User: The target is a CFEM domain-containing protein from Trichoderma.

Target sequence: MKSFVSTLYITLLTTSVLTVTALDAQTCFEVCSKPAIEEQCPSAAVECTCKNEEFISLLYMCIQRTCQESLNEAEAIHTNMCE

Starting binder: QNSKAYKVIEQIMIKFQELAEKQGIDFSEALEDNPDVFSSIAKNIKSLKLFKFILKGMFKLLLKKQKIDEEIRKEIEEEIDKEIDKLIKELEKN

Here is the predicted structure of the unmutated complex.
């Protein structure tokens, strides 16, 4: 049985990104937020999208899988929405 | 990103594994689906507040996938939240 700790060190093969990942950060953020809103923040209230941990995790996991290089910019977009 | 963020993730995963084994739960399949997400989050997310929220949410989502009694699930979530808060606070001290 594989240790959870060892999964952090088996990294590189799973960082695959589709060659069509040239979406800008705003578009990627919007594409990823829709399903996360539907699942965890159905009211789309800013209070939920800024504080609900499950929404935030779904959002950033989607961004990582879809637009990996946009993570830094997505952080800025998200933070600005919550100010 | 720095080795301190990777160390935080490692310590949290050890704690999570301890709690899961106590309940007889195997999360290795769920982690195999997303093995690089932790390294990407540690590498790219600069806000420690956001890093904390992402970590807490990930474990809550993992636990929801399991058939666990709600009281036990909340206990595991509370212990993980405490460990995350502790380790993030230590990371902030530099």
């Amino acid at each position: 049985m594989k240790s959870f700790v060892s999964t952090l060190y088996i990294t590189l093969l799973t960082t695959s990104v589709l060659t069509v990942t040239a979406l800008d950060a705003q578009t990627c953020f919007e594409v990823c937020s829709k399903p996360a809103i539907e699942e965890q923040c159905p009211s789309a209230a800013v209070e939920c999208t800024c504080k609900n941990e499950e929404f935030i995790s779904l959002l950033y996991m989607c961004i990582q899988r879809t637009c990996q290089e946009s993570l830094n910019e997505a952080e800025a977009i998200h933070t600005n929405m919550c100010e | 990103q720095n080795s301190k963020a990777y160390k935080v993730i490692e310590q949290i995963m050890i704690k999570f594994q301890e709690l899961a084994e106590k309940q007889g739960i195997d999360f290795s399949e769920a982690l195999e689906d997303n093995p690089d997400v932790f390294s990407s989050i540690a590498k790219n997310i600069k806000s420690l507040k956001l890093f904390k929220f992402i970590l807490k949410g990930m474990f809550k989502l993992l636990l929801k996938k399991q058939k666990i009694d709600e009281e036990i699930r909340k206990e595991i979530e509370e212990e993980i939240d405490k460990e995350i808060d502790k380790l993030i606070k230590e990371l902030e001290k530099n």

Expert: All structures and effects on binding here are computed, resting on a prediction model's assessment of the interface rather than on measurement.

User: The first round is S40N, in the binder's second helix. What happens?

Expert: Binding is expected to stay about the same. S40 rests against the target's Q64 and hydrogen bonds to it. Asparagine keeps the contact without the bond, which suggests the bond contributes little. The starting sequence remains the working design.

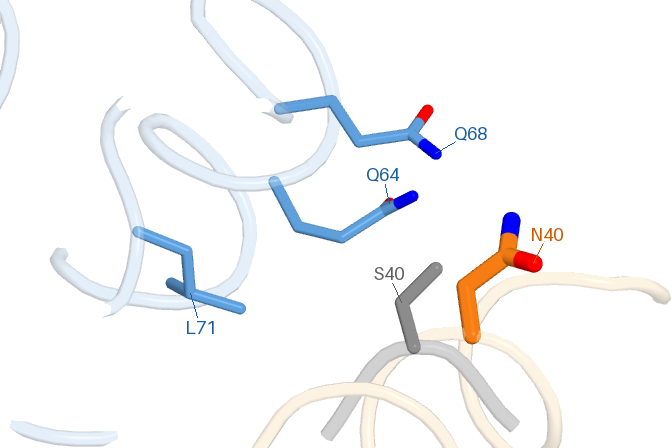
S40N beside target Q64, Q68 and L71, with the old side chain gray, the new one orange and target residues blue. Here and below, any dashes link polar atoms that lie close in one sampled model; a bond that most other predictions lack is treated as absent in the text.

User: What about P35K, in the same helix?

Expert: This is expected to be a stronger binder, and it becomes the working design. Neither residue contacts the target consistently, although nearby binder V37 now reaches target R65. Proline tends to disrupt helices, so replacing it may help indirectly by letting this segment settle.

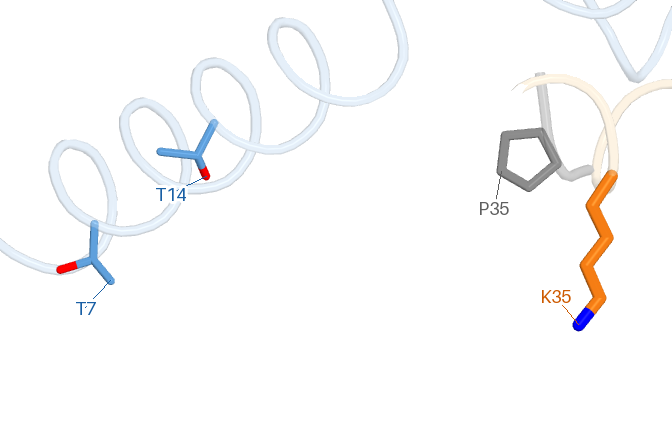
P35K, with target T7 and T14.

User: And V37D?

Expert: No real change in binding is expected. Valine lies against target M61, Q64 and R65, while aspartate keeps M61 and forms a salt bridge with R65. Binder I41 and K46 gain hydrogen bonds to target Q64 and N72, but binder N34 loses its bond to R65, and nearby packing shifts. The gains and losses may cancel, and V37 stays.

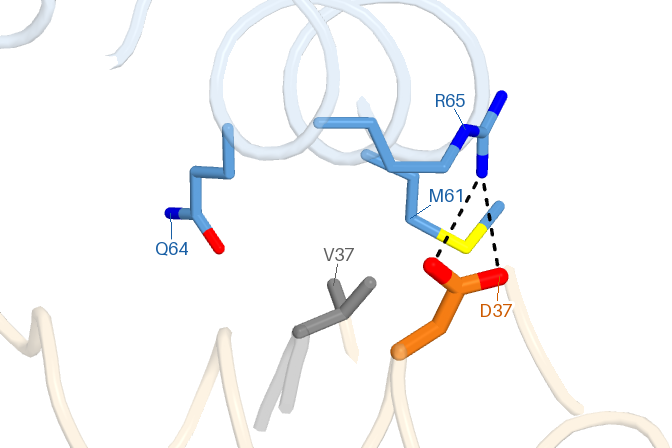
V37D near target M61, Q64 and R65.

User: How does I45R/I54H fare, changing the loop after the second helix and the third helix together?

Expert: It is expected to be a much weaker binder and is dropped. Both isoleucines sit against target Y60, with I45 also touching target E75 and the I54 backbone bonding to target S57. The variant cannot be placed reliably. Polar replacements probably spoil the hydrophobic cover around Y60, though neither mutation can be blamed individually.

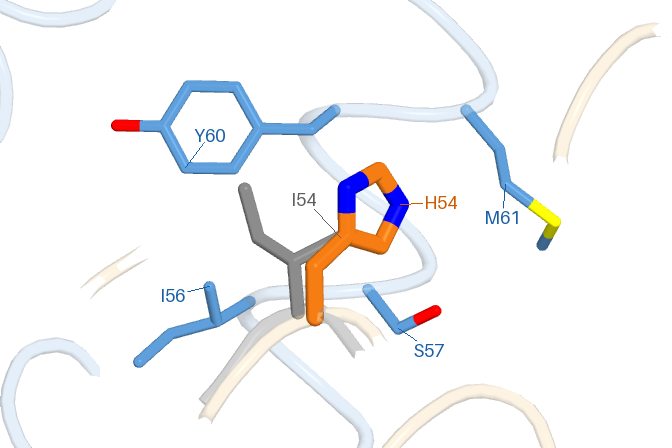
I54H, with target I56, S57, Y60 and M61.

User: What does K60F do in the third helix?

Expert: A weaker binder is expected, so K60 stays. Lysine forms a salt bridge with target E53 and leans on target E54. Phenylalanine touches both but cannot pair with their charges, which likely explains the loss.

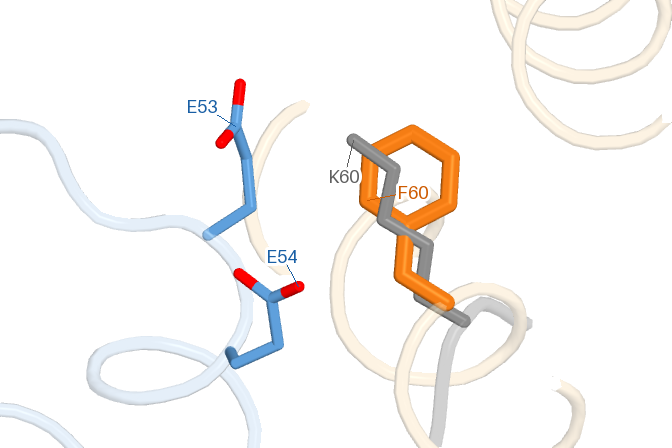
K60F beside target E53 and E54.

User: And K64E, a turn further along?

Expert: That variant is expected to bind far more weakly and is discarded. Binder K64 makes a salt bridge with target E54, and with glutamate there the prediction finds no dependable arrangement. The reversal plausibly turns attraction to this acidic patch into repulsion.

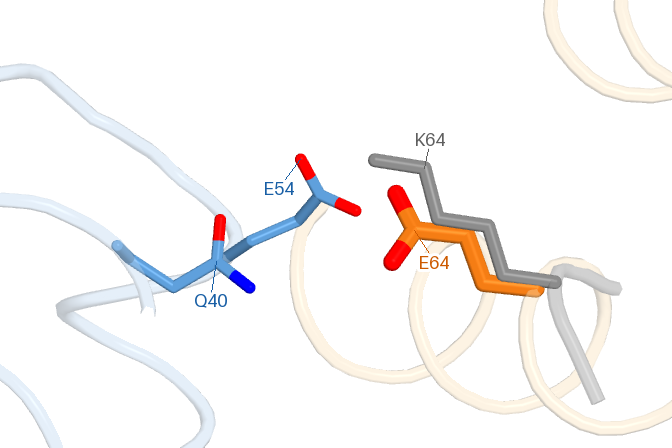
K64E laid onto the earlier design's pose, with target Q40 and E54.

User: Back in the second helix, what about S40A?

Expert: Expected binding is essentially unchanged, and serine stays. In the working design, S40 hydrogen bonds to target Q64 and Q68, whereas alanine simply rests against Q64. The hydroxyl again looks dispensable, perhaps because water can satisfy those glutamines equally well.

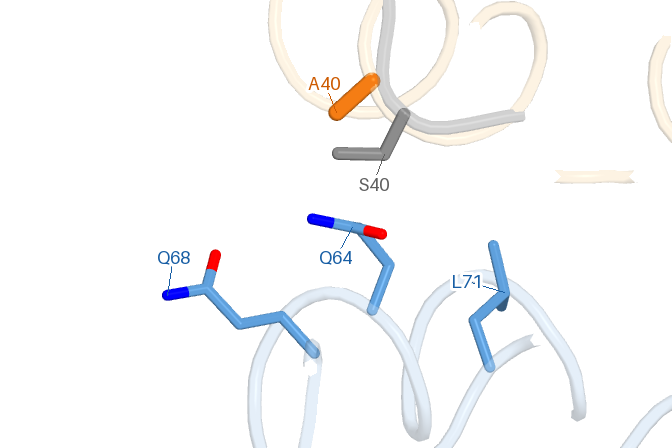
S40A near target Q64, Q68 and L71.

User: What comes of I45N/F53R, in the loop and third helix?

Expert: The pair is expected to give a weaker binder and is not kept. N45 gives up isoleucine's contacts with target Y60 and E75. R53 trades phenylalanine's packing against target E53 and I56 for a hydrogen bond to the backbone of target C50. Binder K46 gains polar links to target N72 and E75, while binder N34 and V37 lose contacts. Reduced hydrophobic packing may be responsible, but the mutations' shares are unknown.

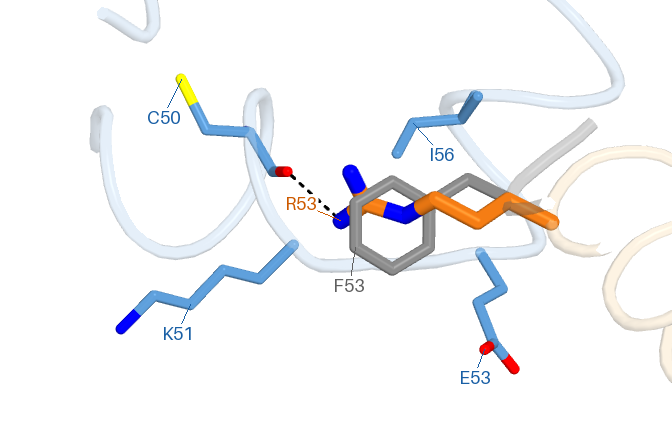
F53R among target C50, K51, E53 and I56.

User: What if two earlier mutations are combined as V37D/S40N?

Expert: Together they are expected to make a stronger binder, the new working design. D37 keeps target M61 and pairs with target R65, while N40 gives up serine's hydrogen bonds and only grazes Q64 and R65. Binder I41 gains a backbone hydrogen bond with Q64, binder N44 settles against that glutamine, and binder I54 against target S57. Binder N34 releases R65, and the loop loses contacts with target E75.

Neither mutation helps alone, although the S40N round predates P35K. The benefit seems to depend on the combination, since V37D makes the same salt bridge by itself.

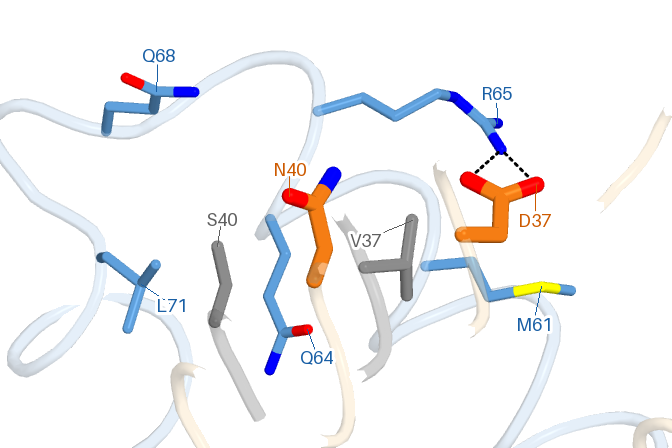
V37D/S40N, with target M61, Q64, R65, Q68 and L71.

User: How about L61Y, in the third helix?

Expert: It is expected to be a far weaker binder, so leucine stays. Binder L61 fits against target E54 and L58. The variant has no trustworthy placement, but tyrosine's larger, rigid ring may be too much for that space.

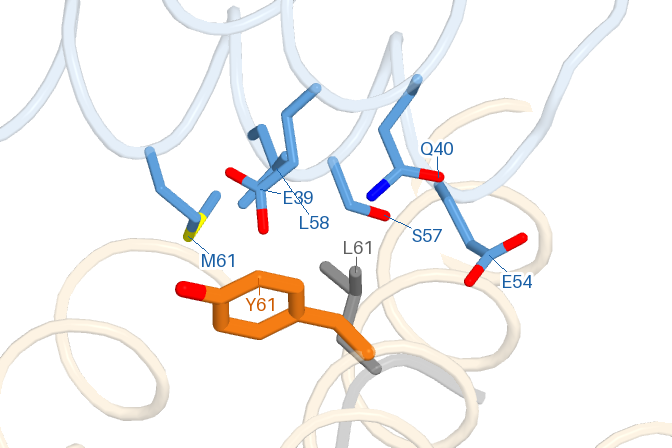
L61Y, with target residues including E54, S57, L58 and M61.

User: And N40A/N44T, in the second helix and loop?

Expert: Weaker binding is expected, and both asparagines stay. A40 sits more firmly on target Q64, and T44 keeps Q64 while exchanging target L71 for Q68. Binder I45 and L50 gain packing, but the backbone hydrogen bond between binder I41 and Q64 disappears. That loss may matter, though this round does not separate the mutations.

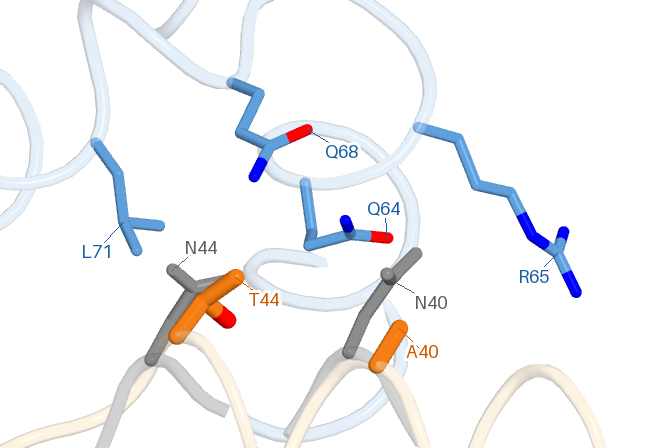
N40A/N44T near target Q64, R65, Q68 and L71.

User: What does D37E/L61M do across the two helices?

Expert: The result is expected to be a much weaker binder and is set aside. Binder E37 still meets target M61 and R65, and the new methionine still touches target E54 and L58. Only binder N44's contact with target Q64 goes, so the contacts do not explain such a large drop or show which mutation causes it.

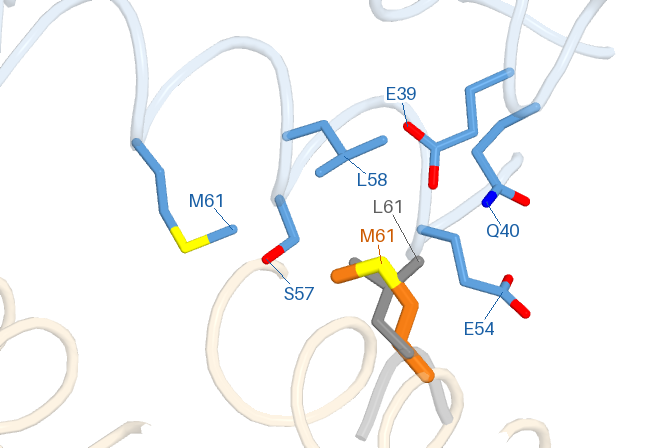
L61M, with target residues including E54, S57 and L58.

User: What about I84V, in the fourth helix?

Expert: It is expected to bind about as well, and I84 stays. Neither side chain has a lasting contact with the target. Binder N44 slips away from target L71 at no apparent cost.

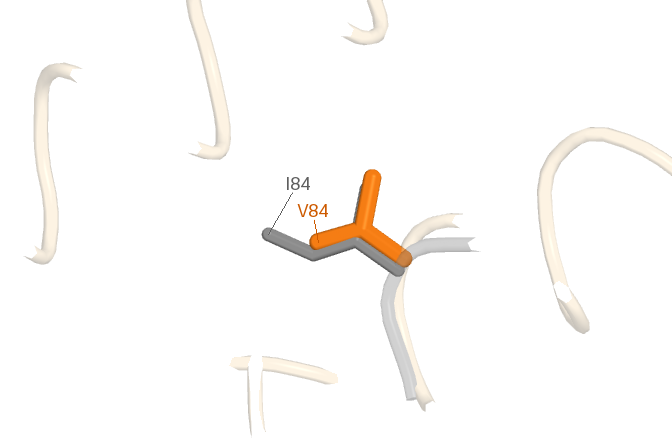
I84V, with no target residue close enough to draw.

User: And L50F, early in the third helix?

Expert: A far weaker binder is expected, so the mutation is dropped. Leucine rests on target Y60, and phenylalanine reaches target E75 and H78 as well. Touching more residues need not mean fitting better, and the bulky ring may crowd this site.

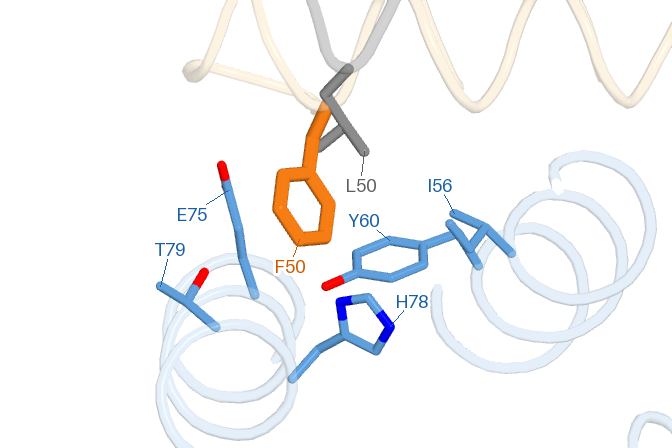
L50F among target I56, Y60, E75, H78 and T79.

User: What happens with N94Q, at the binder's C-terminus?

Expert: Predicted binding holds level, and N94 stays. Neither amide engages the target steadily, so an extra methylene presumably matters little. Binder N44 again loses target L71.

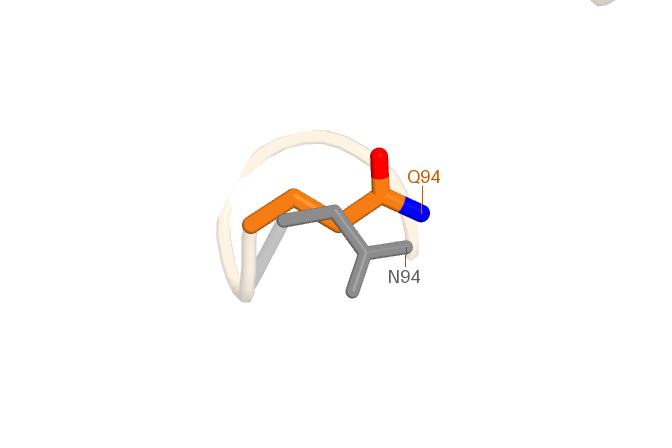
N94Q, with no target residue within drawing range.

User: How does L50M compare with the working design?

Expert: It is expected to be a comparable binder, and leucine is retained. Methionine makes the same contact with target Y60. Its flexible chain can probably adapt to a leucine-sized space in a way that phenylalanine cannot.

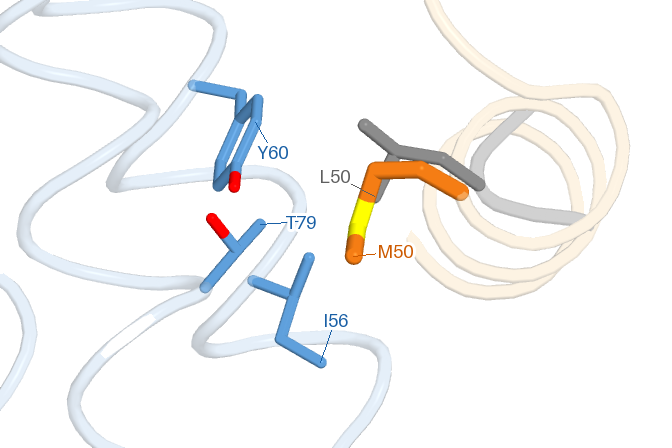
L50M beside target I56, Y60 and T79.

User: What about F53K, in the third helix?

Expert: This is expected to be a stronger binder and becomes the working design. Phenylalanine lies against target E53 and I56, whereas lysine only brushes those two and target C50 and S57. A positive charge may suit the acidic surroundings, but no salt bridge appears to confirm that. Arginine here is part of an earlier losing pair, where the accompanying I45N could have masked a benefit.

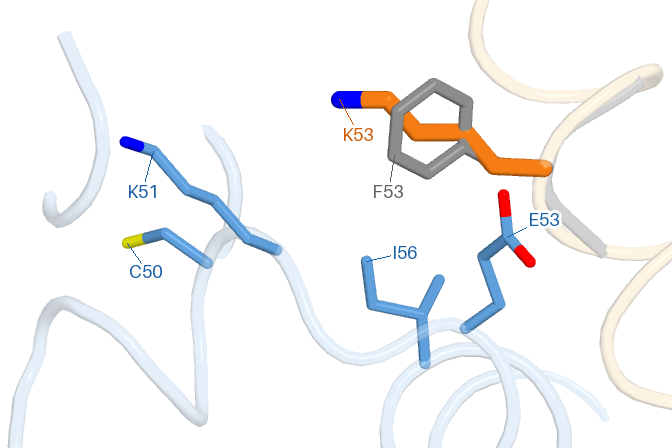
F53K, with target C50, K51, E53 and I56.

User: And I41H, in the second helix?

Expert: Binding is expected to be much weaker, so I41 stays. Both residues make the backbone hydrogen bond with target Q64, leaving the drop unexplained by contacts. Isoleucine's hydrophobic shape may help support the helix in a way the more polar histidine does not.

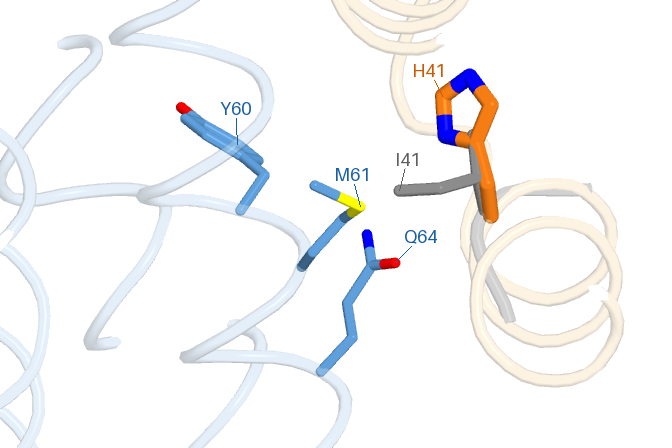
I41H near target Y60, M61 and Q64.

User: What does D37M/I41Y do in that helix?

Expert: It too is expected to be a far weaker binder and is discarded. M37 keeps target M61 but loses the salt bridge to target R65. Y41 leans on target Q64 without the backbone hydrogen bond, and binder N44 leaves Q64. Either the lost charge or the larger ring could contribute.

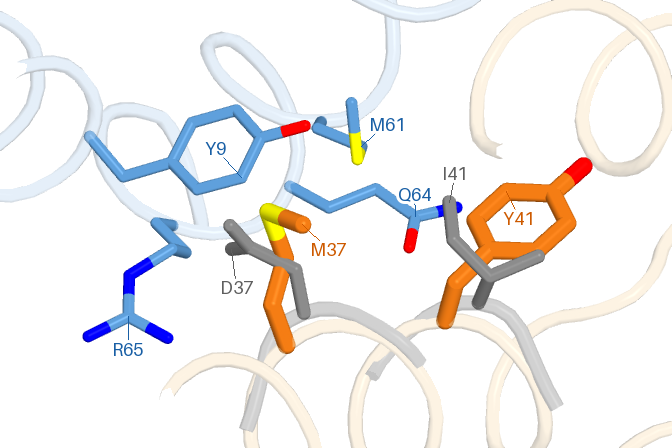
D37M/I41Y, with the old binder laid onto the new pose beside target Y9, M61, Q64 and R65.

User: Which design is best overall, and what does this target want?

Expert: The best carries P35K/V37D/S40N/F53K. It is expected to be a much stronger binder than the start, and its interface is predicted with confidence.

Final sequence: QNSKAYKVIEQIMIKFQELAEKQGIDFSEALEDNKDDFSNIAKNIKSLKLFKKILKGMFKLLLKKQKIDEEIRKEIEEEIDKEIDKLIKELEKN

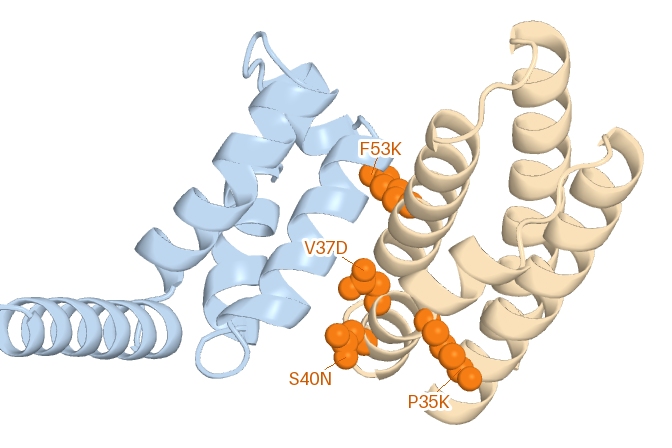
The whole final complex, with the target pale blue, the binder pale orange and side chains that differ from the start as orange spheres.

The predictions favor complementary charges: binder K60 and K64 facing target E53 and E54, lysine at nearby binder position 53, and binder D37, accompanied by N40, facing target R65. They also favor lysine over proline at binder position 35.

Between those charged patches, they favor medium-sized, nonaromatic hydrophobic side chains, with binder L50 and I54 on target Y60, binder M58 on target M61, and binder L61 on target L58. Methionine is tolerated at position 50. Backbone hydrogen bonds link binder I54 and M58 to target S57 and binder I41 to target Q64. In the loop, N44 rests on target Q64 and K46 engages target N72 and E75.

The predictions argue against aromatic rings at binder positions 41, 50 and 61, removing the positive charge at 60 or reversing it at 64, and making 45 and 54 polar together. Even a conservative pair such as D37E/L61M can sharply weaken predicted binding.